Interviewer: The target is a HutD family protein from Rubrivivax: MITVHATDVAPRPWANGGGRTRELVAGPRGGHWRWRLSLAELEADGPFSSLPGVWRWLALVEGDAVELEFDDRVLALRPGDPPLAFDGALPPRCRLHGGRARALNLMLRDLDGSLALERGTAPLQALYEPATRTLFWDLDDTPAAQAGIWVGIEPGELRWR

The starting minibinder has 80 residues: MKYEVEKLKIFRDEKGAMVLAKVGNLYIQAFNDEDGNLVAEIFDIKKSYSKPIAEITLPIDVSEVDEEVIKEILEEYEKQ

In silico complex, binder last:
Amino acid sequence: MITVHATDVAPRPWANGGGRTRELVAGPRGGHWRWRLSLAELEADGPFSSLPGVWRWLALVEGDAVELEFDDRVLALRPGDPPLAFDGALPPRCRLHGGRARALNLMLRDLDGSLALERGTAPLQALYEPATRTLFWDLDDTPAAQAGIWVGIEPGELRWR
Amino acid sequence: MKYEVEKLKIFRDEKGAMVLAKVGNLYIQAFNDEDGNLVAEIFDIKKSYSKPIAEITLPIDVSEVDEEVIKEILEEYEKQ
């Protein structure tokens, strides 16, 4: 198990000025990642980036509700709501209901995975704890009574010791 | 000093393969690059994970990775 404190990761501003992103983990790091997990600070209304070939999961973890406007629907998302999945090629516009909000963002290239409110069975698992802004990555043990966002990644066949 | 490999996960699909390993305070994440070399990123779990503390490249396919390969990666790291 590896602990990543979000406050130890320098934020990178978005090109459009609408927010900032902290990359918590990626495999591999850099441009050829197959998974990428980040904490986004949503600071102004605006579109999410278009990422063709990427499947995305989003969970609101801090702040007031946000409104996500897709081509075919509009959704409200609040801290504690079930995470939302969408095609990265078809991103929503975001409208903030209040001040800043924070969202956990999982991006997947040619891999199955999810964010969820409950632990799944994926062979690669993590837990993001909003109260401490801490990611517990590559989790083997079940942490006692933790609340947060469960991450599961299923990159195919698994071999281990 | 003998390395004790505490975790070794190897994931594989039609798009590639990945290795995750843990030895004490060191976490290792490895992939084959486009030339077929194993590129291993080493992280210190007591430090920030914003970037690796070292990167080791070996002419090994990920399918050949076992505990001895992980020890070889760490031996190369110690030479730096």

Where do they meet?

Designer: The binder's first strand pairs with the target's last, around Glu157 and Arg159. The rest of its sheet covers a surface including target Ile2, Pro28 and Leu124, beside the acidic Asp138 and Asp140. All structures and outcomes here come from comparing computed predictions, not from measurement.

Interviewer: What does Tyr27Ile do in the third strand?

Designer: It underperforms badly in silico and is dropped. Tyrosine rests against target Ile2 and hydrogen-bonds to Asp138. Isoleucine lacks both the reach and the hydroxyl, which may be why this binder cannot be placed reliably.

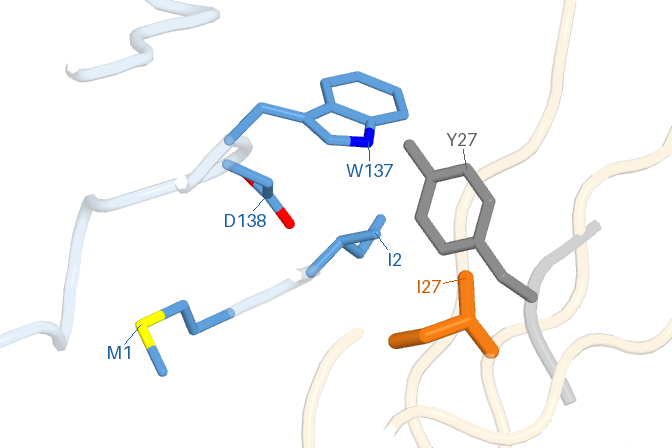
Tyr27Ile near target Ile2 and Asp138, with the old side chain gray, the new one orange and target residues blue. In every panel, a dashed line is a polar contact in that particular model; the text counts only contacts that most of the models share.

Interviewer: And Gly16Phe, in the second strand?

Designer: That is computed to be favorable and enters the parent sequence. Glycine only grazes target Arg34, whereas the ring lies against Arg34, Leu111 and Pro155. Covering that surface apparently outweighs losing binder Asp13's salt bridge to target Arg34.

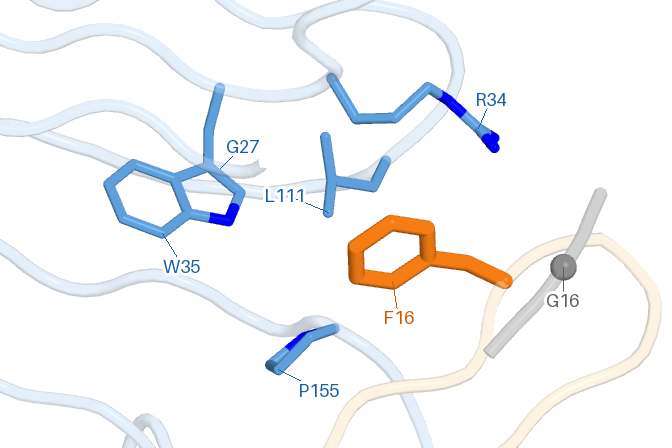
Gly16Phe beside target Arg34, Leu111 and Pro155.

Interviewer: What about Ile10Phe, in the first strand?

Designer: It underperforms in silico, so isoleucine stays. Both side chains touch target Arg159, but the backbone hydrogen bond to that residue disappears. The larger ring may disturb the strand pairing.

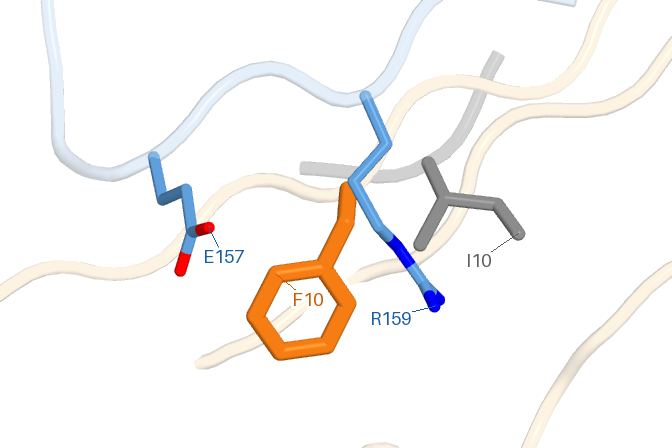
Ile10Phe with target Glu157 and Arg159.

Interviewer: How does Tyr27Lys fare with the loop change Tyr49Phe?

Designer: The pair is computed to be strongly unfavorable and is discarded. No dependable binding arrangement emerges. In the parent sequence, Tyr27 hydrogen-bonds to target Asp138 and Tyr49 to target Trp137. Both hydroxyls go, along with one ring, so the blame cannot be divided.

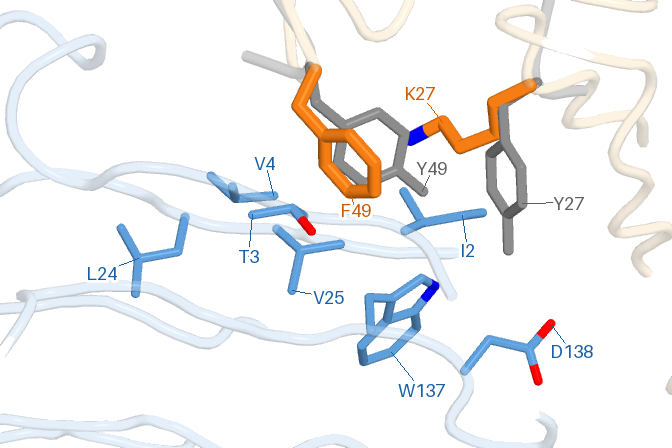
Tyr27Lys and Tyr49Phe among target Ile2, Val4, Trp137 and Asp138.

Interviewer: And Met18Ile with Gln replacing glutamate, Glu41Gln, in the second and fourth strands?

Designer: This design outperforms the parent sequence in silico, and both changes carry forward. The branched isoleucine meets target Gly27 and Trp35, where methionine met Pro155. Glutamine sheds a charge but keeps the hydrogen bond to target Arg29's backbone. The new packing may help, though neither change is isolated.

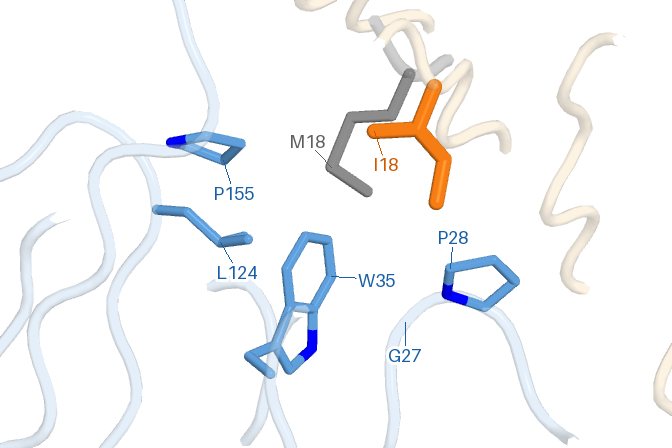
Met18Ile near target Gly27, Trp35 and Pro155.

Interviewer: What happens with Ile45Lys, in a loop?

Designer: It underperforms by a wide margin in silico and is not kept. Isoleucine makes a nonpolar contact with target Ile2, and with lysine the binder's placement becomes uncertain. A charge probably suits that patch poorly.

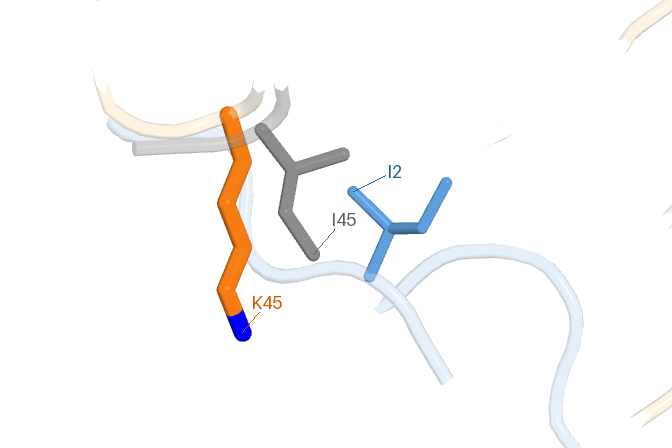
Ile45Lys laid onto the parent sequence's pose, beside target Ile2.

Interviewer: And Phe31Tyr, in the third strand?

Designer: Tyrosine is computed to be favorable and joins the parent sequence. The ring stays against target Pro28, loses contact with His32 and shows no new hydrogen bond. The contacts do not explain this gain.

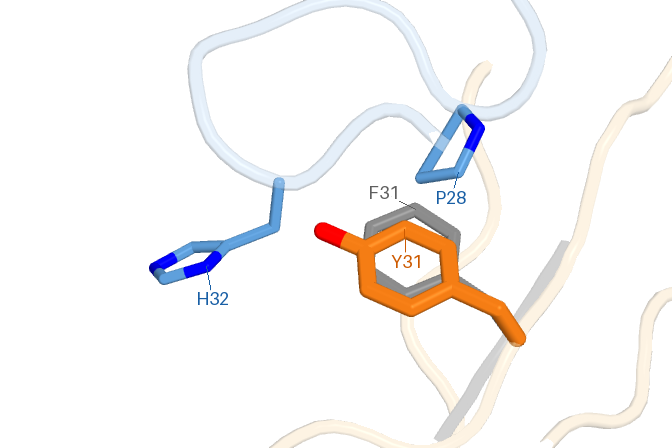
Phe31Tyr with target Pro28 and His32.

Interviewer: What of Lys9Tyr and Ile18Ser, in the first two strands?

Designer: Together they underperform severely in silico, and neither is retained. Tyrosine cannot replace lysine's salt bridges to target Asp138 and Asp140, and small, polar serine offers little to target Gly27 and Trp35. Either loss could explain why no convincing complex is predicted.

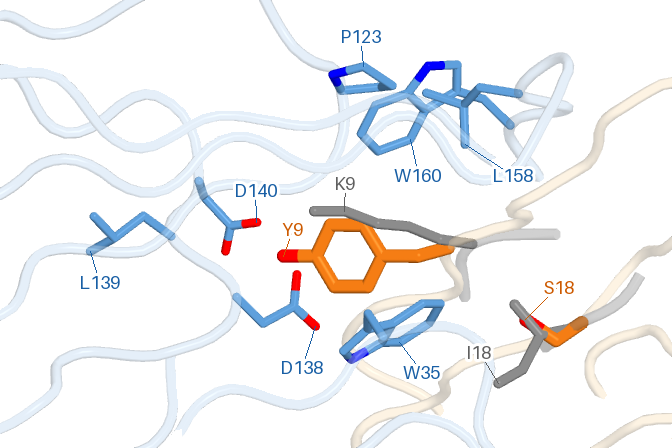
Lys9Tyr and Ile18Ser laid onto the parent sequence's pose, near target Trp35, Asp138 and Asp140.

Interviewer: How about Gln29Tyr, in the third strand?

Designer: The computed effect is highly unfavorable, so glutamine remains. Its amide hydrogen-bonds to the backbone of target Ala26. Tyrosine instead meets target Trp137, the binder shifts, and binder Lys7 loses its contacts with target Asp138. The ring may be too bulky for the original arrangement.

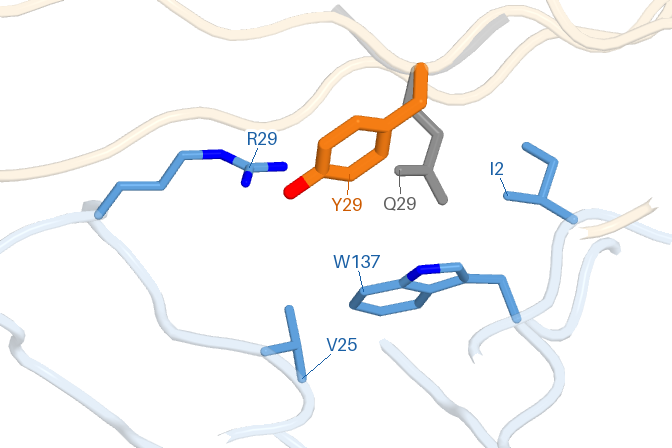
Gln29Tyr with the old binder laid onto the new pose, near target Val25, Arg29 and Trp137.

Interviewer: And Phe11Met in the first strand, with Glu34Thr in a loop?

Designer: That design greatly underperforms in silico and is set aside. Methionine keeps the ring's contacts with target Pro123 and Pro155 but trades Leu158 for Leu124. Threonine loses a marginal contact with target His32. Binder Ile10 and Arg12 also lose their backbone hydrogen bonds to the target, suggesting loosened strand pairing, though neither change can be singled out.

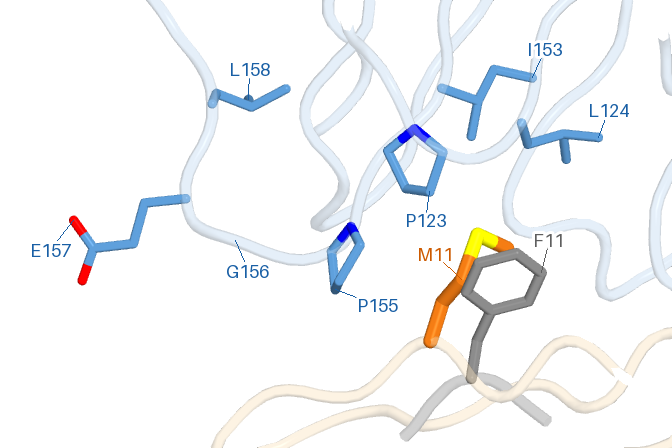
Phe11Met among target Pro123, Leu124, Pro155 and Leu158.

Interviewer: What do Lys9Arg and Asp13Asn do in the first strand?

Designer: They outperform the parent sequence in silico, and both are adopted. Arginine keeps the salt bridge to target Asp138, gives up Asp140, and lies along Trp160 as well as Leu158. Asparagine donates hydrogen bonds, as charged aspartate cannot, to the backbones of target Asp110 and Pro155. Binder Lys15 also gains a salt bridge to target Asp110. Either change could drive the gain.

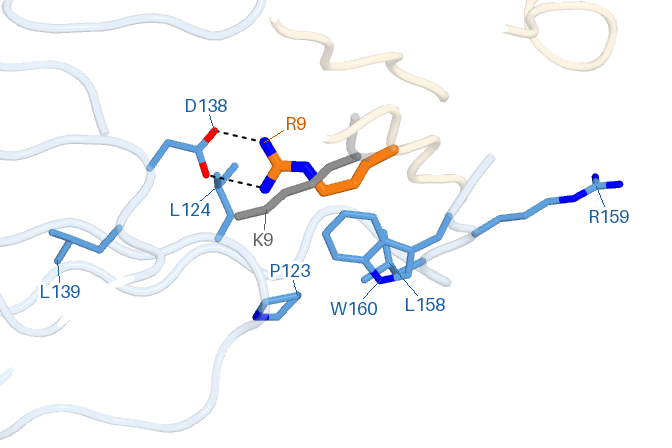
Lys9Arg beside target Asp138, Leu158 and Trp160.

Interviewer: And Phe11Trp with Leu20Met, in the first and second strands?

Designer: The result is about neutral in silico, and the parent sequence stands. Tryptophan covers the same target residues as phenylalanine: Pro123, Pro155 and Leu158. Methionine keeps target Leu124 and adds Trp35, while binder Asn13 loses its bond to target Pro155. Gains and losses may cancel.

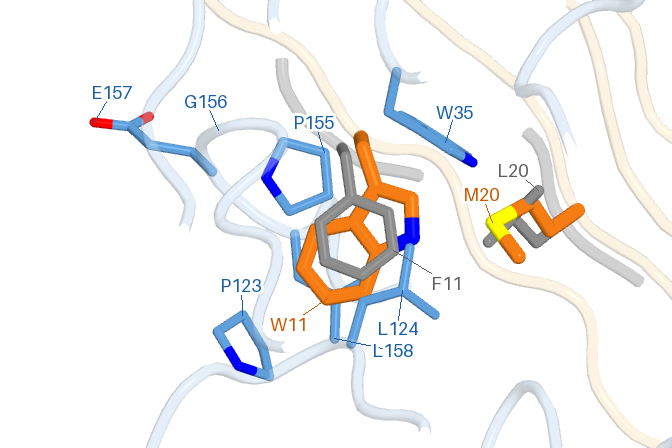
Phe11Trp and Leu20Met near target Trp35, Pro123, Leu124 and Leu158.

Interviewer: What about Ile10Val with the reversal Tyr31Phe?

Designer: This combination is computed to be unfavorable and is left behind. Position 10 again loses its backbone bond to target Arg159, and phenylalanine keeps target Pro28 but not His32. Undoing an earlier gain may cost something, as may the poorer pairing.

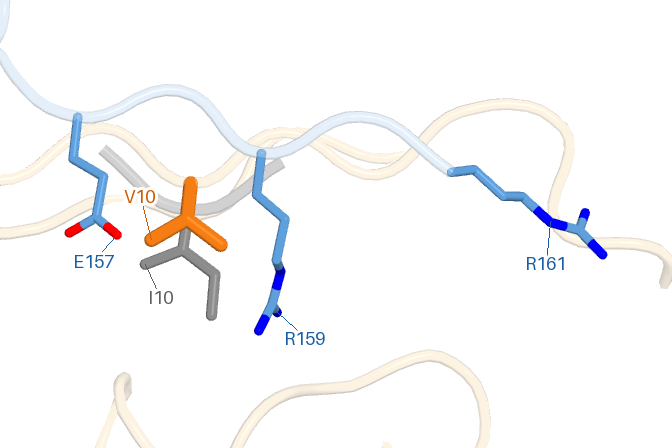
Ile10Val with target Glu157, Arg159 and Arg161.

Interviewer: How does Gln29Asn compare?

Designer: In silico it underperforms heavily, and glutamine is kept. The amide sits on a chain one carbon shorter and no longer bonds to target Ala26's backbone. Tyrosine loses that bond too, suggesting that this position needs a donor with glutamine's reach.

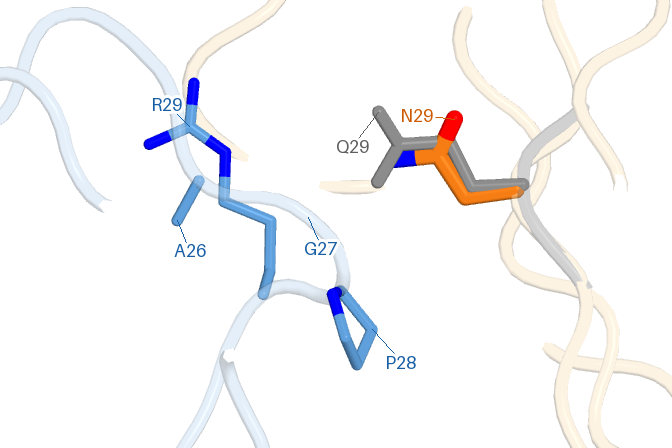
Gln29Asn near target Ala26 and Pro28.

Interviewer: And the loop change Lys7Tyr with Tyr27Phe?

Designer: They are computed to be very unfavorable, and neither carries forward. Lysine's salt bridges to target Asp138 and Asp140 are removed along with the hydroxyl that bonds to Asp138, and the binder finds no reliable position. Neglecting that acidic patch is a plausible cause, with each change's share unknown.

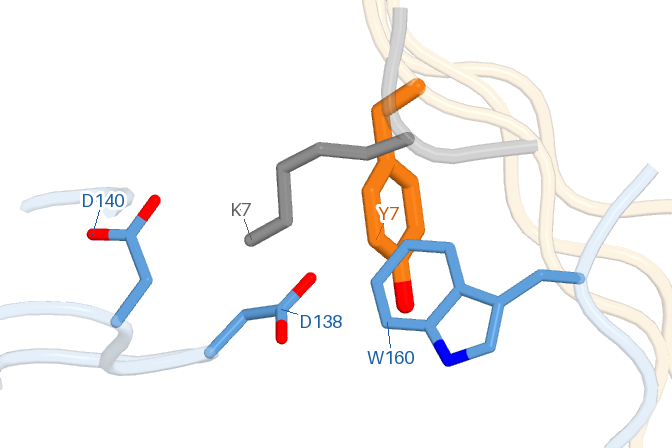
Lys7Tyr laid onto the parent sequence's pose, near target Asp138, Asp140 and Trp160.

Interviewer: Which design comes out best overall?

Designer: The one carrying Lys9Arg, Asp13Asn, Gly16Phe, Met18Ile, Phe31Tyr and Glu41Gln, which far outperforms the start in silico and has a confidently predicted interface: MKYEVEKLRIFRNEKFAIVLAKVGNLYIQAYNDEDGNLVAQIFDIKKSYSKPIAEITLPIDVSEVDEEVIKEILEEYEKQ

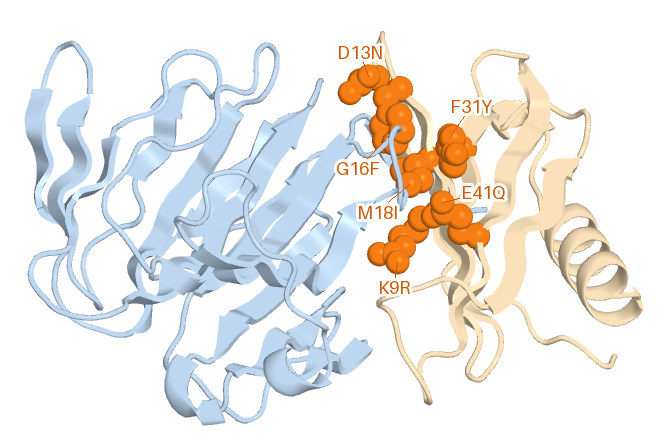
The final complex, with the target pale blue, the binder pale orange and side chains that differ from the start as orange spheres.

Interviewer: What does this target want from a binder?

Designer: The predictions favor backbone pairing from binder positions 8, 10 and 12 to target Arg161, Arg159 and Glu157, with isoleucine at 10. They favor positive side chains at binder 7 and 9 facing the target's acidic patch, tyrosine at 27 bonding to target Asp138, and glutamine at 29 reaching target Ala26.

For packing, they favor binder rings at 11, 16 and 49, tyrosine at 31, and nonpolar side chains at 18, 20 and 45. Amides at binder 13 and 41 suit the target's backbone. The evidence is most direct at 10, 16, 27, 29, 31 and 45, where changes occur singly.

They argue against putting lysine at binder 45, swapping the glutamine at 29 for something shorter or bulkier, disturbing the paired strand, or removing the partners of target Asp138.